# Redesigning a nanobody against a bacterial ABM domain-containing protein

Target, a bacterial ABM domain-containing protein: MSGISKTVVSLQPGKMEEVTKFIDTQAHLVTELEGIIGFAVAVTGTDEVTIIGVYENTKSAEAASATVQKVFSEMAPLMAAPPDRGVYSGVWFGK

Starting nanobody, numbered sequentially: EVQLVESGGGLVQPGGSLRLSCAASGFTVNDYFVGWFRQAPGQEREFVALIRPGDGSTDYEDSAKGRFTISRDNAKNTVYLQMNSLKPEDTGVYFCAAWNLSSGSPRSKTYWGQGTQVTVSS

This is the structural model for those sequences.
């Protein structure tokens, strides 16, 4: 079973472009997080993004929380609420 | 039991000052991000200020810079928001929140207070 992280971030109105630019600078994390397979960022509302992370196991996904916290700490003034993060057991299918 | 209790809100004239308190129990504030958010009627909640775990570095929304100061008293397990030079646009319910994504739990939990009303009017 893979580890799947779901992090929901509510944004201040009008901050989507600024957040999108910041998130683009973080794409290198795919190669730096232990056990990471990949991640995706979805615009899930007018002022909401959801980040899905796929990891080899739930322990790797849980261990990533410290790095994820540092990233979100830099975005904090752009958020309307603290991030909402969960780690789940799951499966994913790649090519 | 984890609780956050805000206090110190009230009615104040423009240019006045208030000091909000966020008293925490059930966890150590130094280990958590603690932030203030405000919500005016009919508007979405907006970020005001935060203080980071450990080193106590801070951030503020633009209109609060130079007027508001967030601080932490670890001995009292309490976070404060000193609000000076208050304007009518600062009116709203102020909530404190605490969170730490790296606490070892598989699900993050944000703790919220019940809110304290700040009203700035002549």
């Amino acid at each position: 079973m893979s580890g799947i992280s779901k992090t929901v971030v509510s944004l201040q109105p009008g901050k989507m472009e600024e957040v999108t630019k910041f998130i683009d600078t973080q794409a290198h994390l795919v190669t730096e997080l232990e056990g990471i397979i990949g991640f995706a960022v979805a615009v899930t509302g007018t002022d909401e993004v959801t980040i899905i992370g796929v990891y080899e196991n739930t322990k790797s996904a849980e261990a990533a929380s410290a790095t994820v916290q540092k990233v979100f700490s830099e975005m904090a003034p752009l958020m309307a609420a603290p991030p909402d993060r969960g780690v789940y057991s799951g499966v994913w299918f790649g090519k | 039991e984890v609780q956050l209790v805000e206090s110190g809100g009230g009615l104040v004239q423009p240019g006045g000052s208030l000091r909000l308190s966020c008293a925490a129990s059930g966890f150590t504030v130094n280990d958590y991000f603690v932030g203030w958010f405000r919500q005016a009627p009919g508007q979405e909640r907006e970020f005001v200020a935060l203080i980071r775990p450990g080193d106590g570095s801070t951030d503020y929304e633009d209109s609060a810079k130079g007027r508001f100061t967030i601080s932490r008293d670890n001995a009292k397990n309490t976070v404060y928001l000193q609000m000076n030079s208050l304007k009518p646009e600062d009116t709203g319910v102020y909530f404190c929140a605490a969170w730490n994504l790296s606490s070892g739990s598989p699900r993050s939990k944000t703790y919220w207070g019940q809110g304290t009303q700040v009203t700035v009017s002549s």

All structures and outcomes here are computed predictions, and none has been checked by experiment.

## Candidate 1

Problem: What do Trp99Phe and Arg107Gly do in the binder's CDR3 loop?

Solution: Predicted binding is far weaker. In the reference, the best design so far, Trp99 rests on target Pro82 and Arg107 on target Tyr88. With both side chains shrunk, no reliable complex emerges, and either change could be responsible.

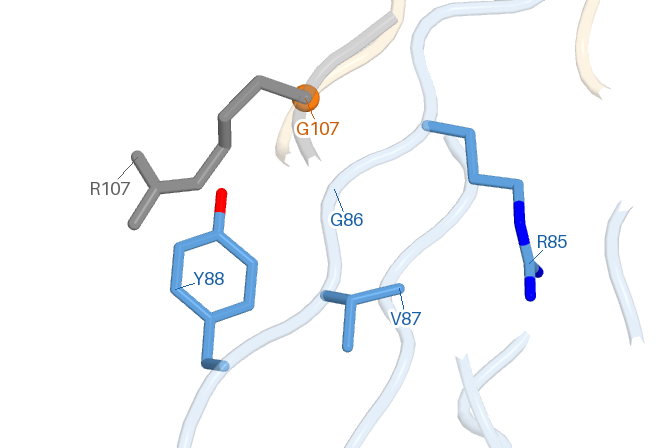
Arg107Gly near target Arg85 to Tyr88, with the old side chain gray, the new one orange and target residues blue. Each close-up shows one of several predicted models, with close polar atoms joined by dashes; the text follows the consensus of the predictions, so the two can differ.

## Candidate 2

Problem: How does Arg52His in the binder's CDR2 fare?

Solution: It ranks lower. Arginine hydrogen-bonds to both the backbone and side chain of target Ser73, while histidine only grazes that residue, probably because it is too short.

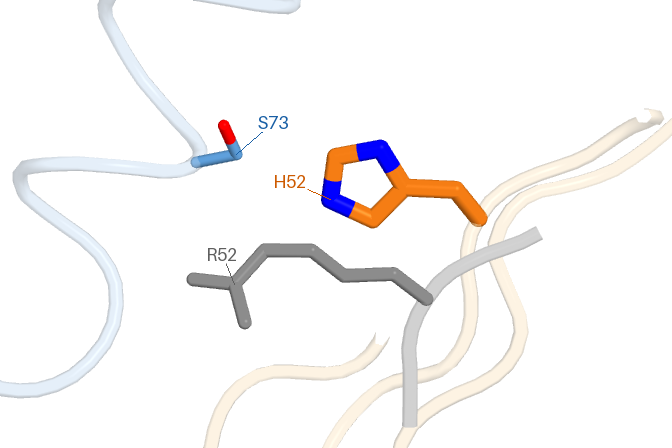
Arg52His beside target Ser73.

## Candidate 3

Problem: What follows from Thr110Phe in the binder's CDR3?

Solution: The ranking hardly moves, so threonine stays. Phenylalanine keeps the contact with target Pro82 and adds target Asp84, but binder Phe37 loses its own contact with that proline. Gains and losses may cancel.

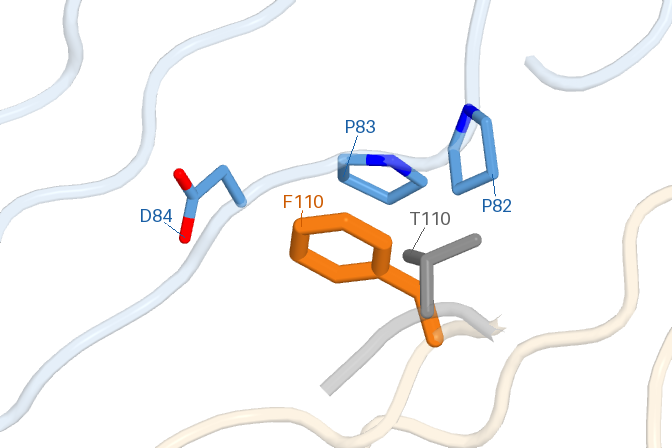
Thr110Phe beside target Pro82, Pro83 and Asp84.

## Candidate 4

Problem: What happens when the binder takes both Arg52Leu and Arg107Tyr?

Solution: Predicted binding weakens. Leucine lies against target Ser73 and Ala76 but cannot make arginine's hydrogen bonds. Tyrosine retains target Tyr88 and adds target Gly86. The missing bonds are a plausible cause, though neither change is tested alone.

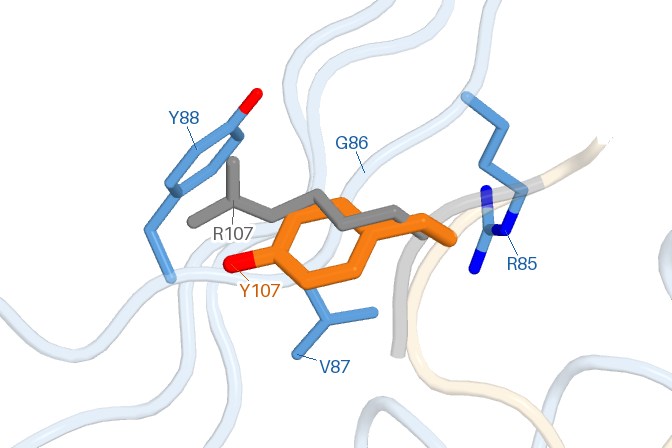
Arg107Tyr near target Arg85 to Tyr88.

## Candidate 5

Problem: How do Trp99Tyr and Ser108Glu in the binder's CDR3 compare with the reference?

Solution: They rank far lower, with no dependable binding position. Trp99 originally touches target Pro82, and Ser108 hydrogen-bonds twice to the backbone of target Arg85. A smaller ring, a long acid crowding that strand, or both could explain the drop.

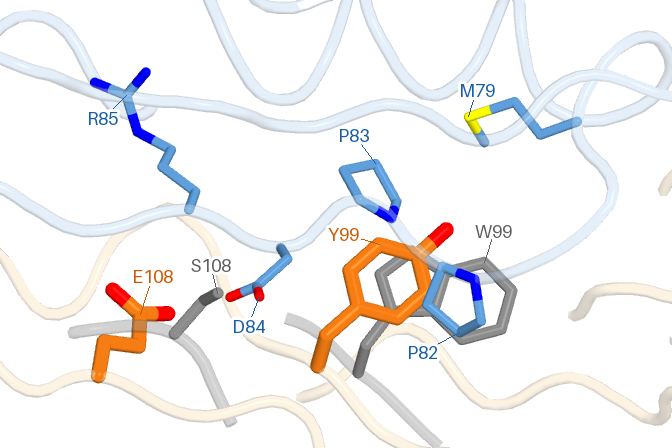
Trp99Tyr and Ser108Glu near target Met79 and Pro82 to Arg85.

## Candidate 6

Problem: What does trimming the binder with Thr110Ala do?

Solution: Predicted binding is about the same, and the change is not kept. Alanine still meets target Pro82, suggesting that threonine's hydroxyl is dispensable.

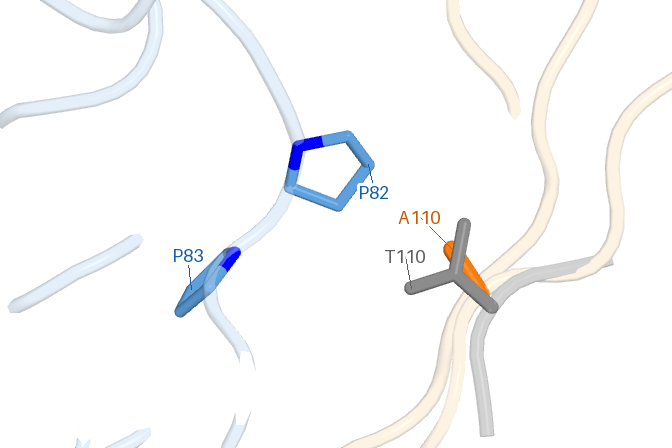
Thr110Ala beside target Pro82 and Pro83.

## Candidate 7

Problem: Where does Asn100Tyr in the binder's CDR3 rank?

Solution: It falls far below the reference. Asparagine hydrogen-bonds to Gln69 on a target helix, whereas the tyrosine variant cannot be placed reliably. This version of the loop may not accommodate the ring.

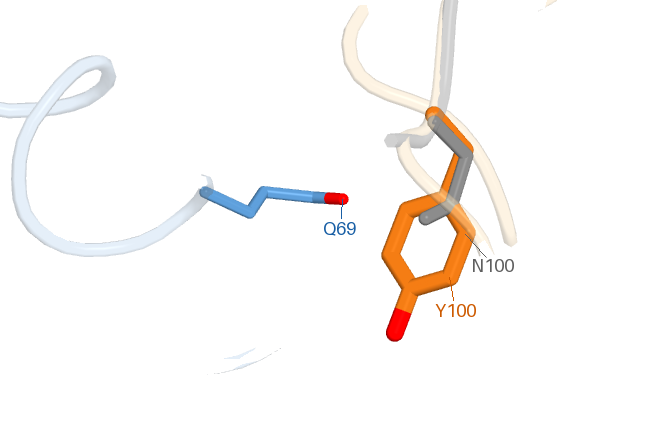
Asn100Tyr beside target Gln69.

## Candidate 8

Problem: What is the effect of Pro106Ser in the binder's CDR3?

Solution: It ranks about level, and proline stays. Both residues form a backbone-to-backbone hydrogen bond with target Val87, which probably depends little on the side chain.

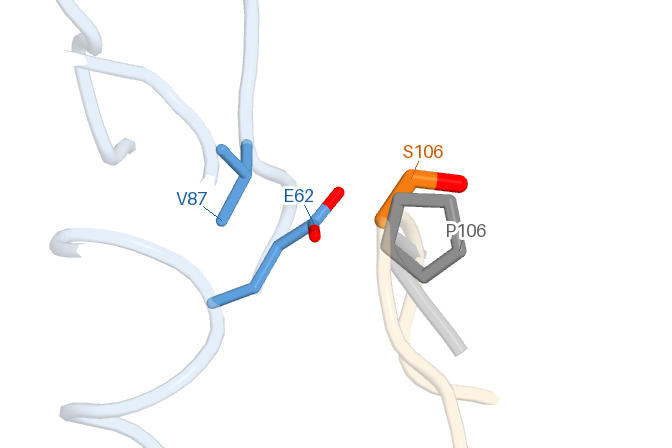
Pro106Ser near target Glu62 and Val87.

## Candidate 9

Problem: How does the binder respond to Arg52Trp?

Solution: Predicted binding is weaker. Tryptophan leans on target Lys70 and Ser73 but gives up both hydrogen bonds to the serine. Bulk appears a poor substitute for arginine's polar tip.

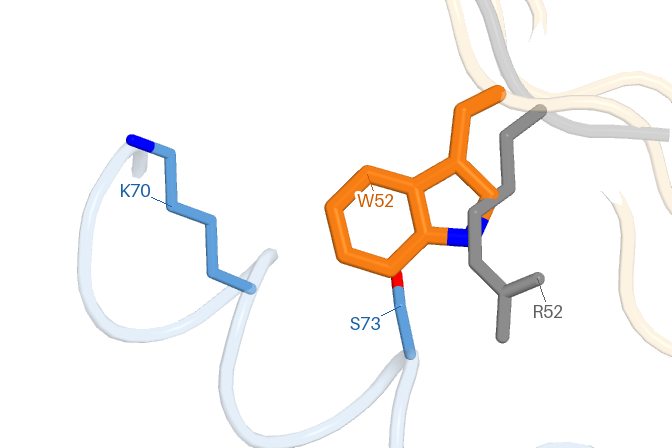
Arg52Trp beside target Lys70 and Ser73.

## Candidate 10

Problem: What comes of Thr110Asp in the binder?

Solution: The candidate ranks lower. Aspartate still touches target Pro82, though binder Asn100 loses its bond to target Gln69. Since phenylalanine loses that bond too without penalty, a charge beside the nonpolar proline is the likelier cause.

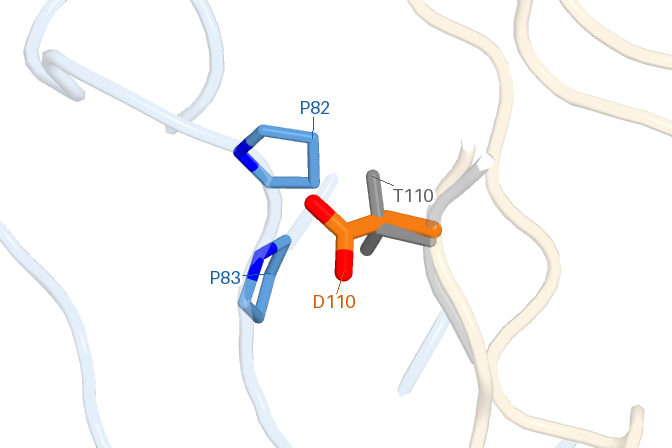
Thr110Asp beside target Pro82 and Pro83.

## Candidate 11

Problem: What do Leu101Met and Ser103Pro do together in the binder's CDR3?

Solution: Predicted binding is stronger, and this becomes the reference. Methionine keeps leucine's backbone hydrogen bond to target Gln69 and its packing, while also reaching target Val68, Phe72 and Arg85. Proline settles on target Ala66, where serine had no consistent partner, and binder Gly104 gains a backbone bond with target Glu62.

A flexible nonpolar chain may fill the space between helix and strand while proline steadies the loop, but their contributions cannot be separated.

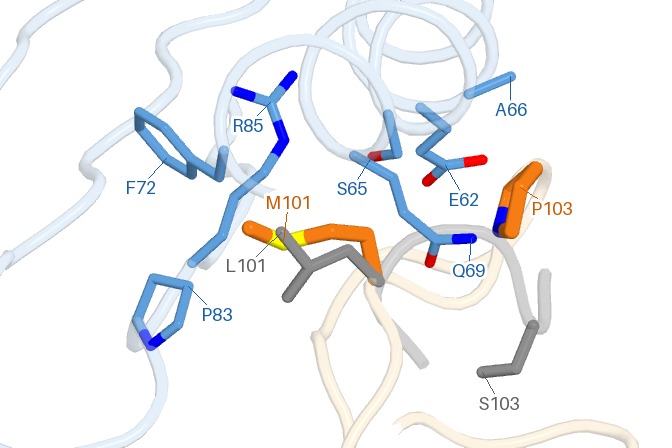
Leu101Met and Ser103Pro among target residues including Ala66, Gln69, Phe72 and Arg85.

## Candidate 12

Problem: Where does Asn100Tyr rank in a binder carrying Met101 and Pro103?

Solution: It ranks higher and is carried forward. In this reference, asparagine only brushes target Gln69, whereas tyrosine packs against it, although binder Met101 and Pro103 shed some contacts.

The same change ranks far lower in candidate 7. Here there is no asparagine hydrogen bond left to sacrifice, and the altered loop may position the ring differently.

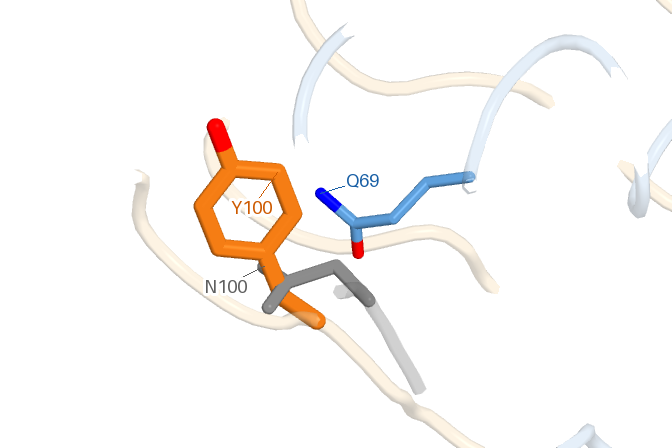
Asn100Tyr beside target Gln69.

## Candidate 13

Problem: What happens with Arg52Ser and the reversal Met101Leu in the binder?

Solution: Predicted binding is much weaker. Serine loses arginine's hydrogen bond to target Ser73 and finds no lasting contact. Leucine keeps the backbone bond to target Gln69 and still packs broadly. That points toward position 52, without clearing the reversal.

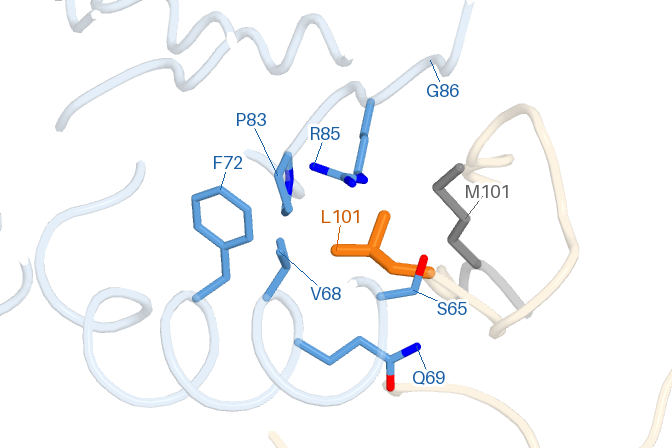
Met101Leu among target residues including Val68, Gln69, Phe72 and Arg85.

## Candidate 14

Problem: How does the binder fare with Arg52His and Pro103Ser?

Solution: It ranks far lower. Histidine again fails to hydrogen-bond to target Ser73. At binder position 103, both residues merely skim the helix around target Glu62 and Ala63, so contacts reveal little, though losing proline's rigidity may add to the cost.

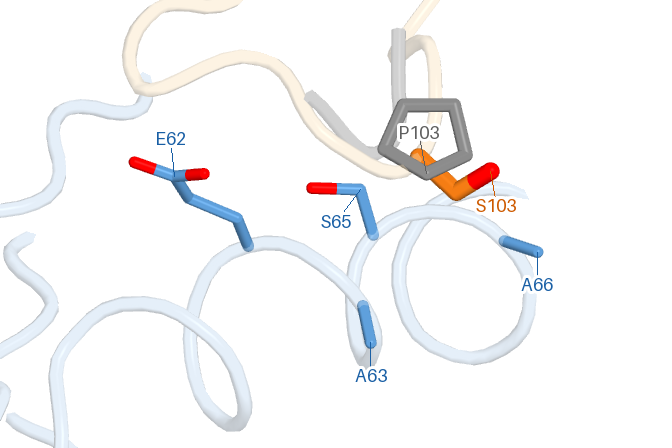
Pro103Ser near target Glu62, Ala63, Ser65 and Ala66.

## Candidate 15

Problem: What does Ser108Asp alone do to the binder?

Solution: Predicted binding weakens sharply, and no trustworthy complex forms. Serine sits against target Arg85 and hydrogen-bonds to its backbone. Aspartate is larger, charged and lacks the hydroxyl donor, so it probably disrupts this close pairing.

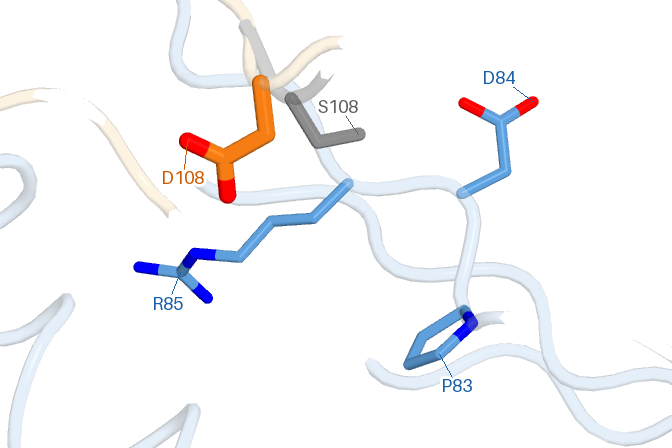
Ser108Asp beside target Pro83, Asp84 and Arg85.

## Candidate 16

Problem: How does the binder change Thr110Phe behave in the current reference?

Solution: Once more the ranking is essentially unchanged, and threonine stays. The ring adds target Asp84 to the existing contact with target Pro82, while binder Phe37 again loses that proline. Extra contact need not mean stronger predicted binding.

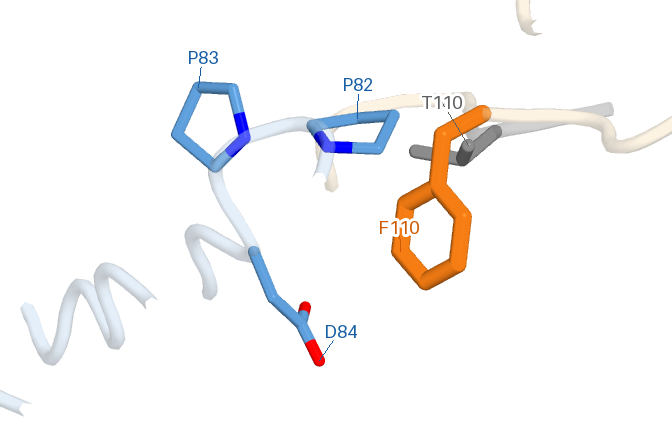
Thr110Phe beside target Pro82, Pro83 and Asp84.

## Candidate 17

Problem: What results from Ala97Tyr at the base of the binder's CDR3?

Solution: The candidate ranks higher and becomes the reference. Alanine scarcely reaches target Pro82, whereas tyrosine packs against it as binder Phe37 loses that contact. Binder Trp99 also gains packing with target Gln69 and Ser73. Aromatic rings pair well with proline, which may explain the gain.

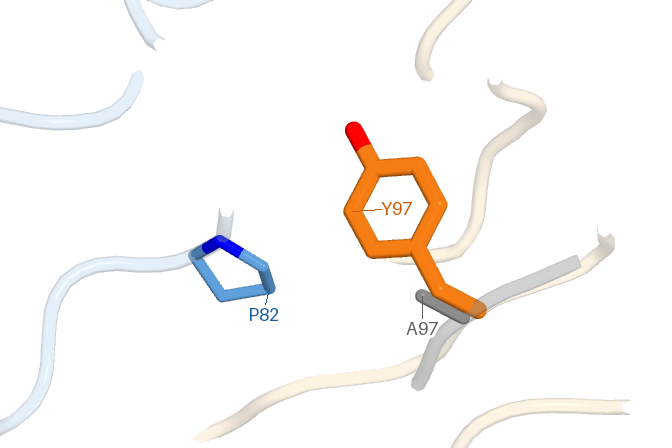
Ala97Tyr beside target Pro82.

## The final design

Candidate 17 is the best overall. It carries Ala97Tyr, Asn100Tyr, Leu101Met and Ser103Pro, and ranks far above the start with a confidently predicted interface.

Final sequence: EVQLVESGGGLVQPGGSLRLSCAASGFTVNDYFVGWFRQAPGQEREFVALIRPGDGSTDYEDSAKGRFTISRDNAKNTVYLQMNSLKPEDTGVYFCYAWYMSPGSPRSKTYWGQGTQVTVSS

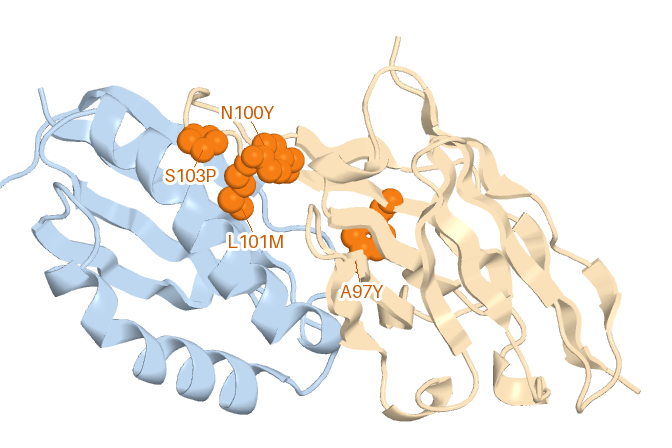
The final complex, with the target pale blue, the binder pale orange and side chains that differ from the start as orange spheres.

## What this target wants

The predictions favor aromatic packing around target Pro82, supplied by binder Tyr97, Trp99 and Trp112. Nearby, the binder's framework residues Phe37 and Phe47 cover much of target Ala76 to Ala81.

Along the target helix bearing Ala66 and Gln69, they favor the binder's flexible, nonpolar Met101 together with rigid Pro103. Tyrosine at binder position 100 helps with that pair present but ranks far lower in the starting loop.

The favored polar anchors are a long hydrogen-bond donor, binder Arg52, for target Ser73 and a small hydroxyl, binder Ser108, for the backbone of target Arg85. Binder position 106 bonds to target Val87 through its backbone and accepts proline or serine, while binder position 110 tolerates threonine, alanine or phenylalanine.

In the binder, the predictions argue against replacing Arg52 or placing acids at 108 or 110. Shrinking Trp99 also looks risky, although it is tested only alongside other changes.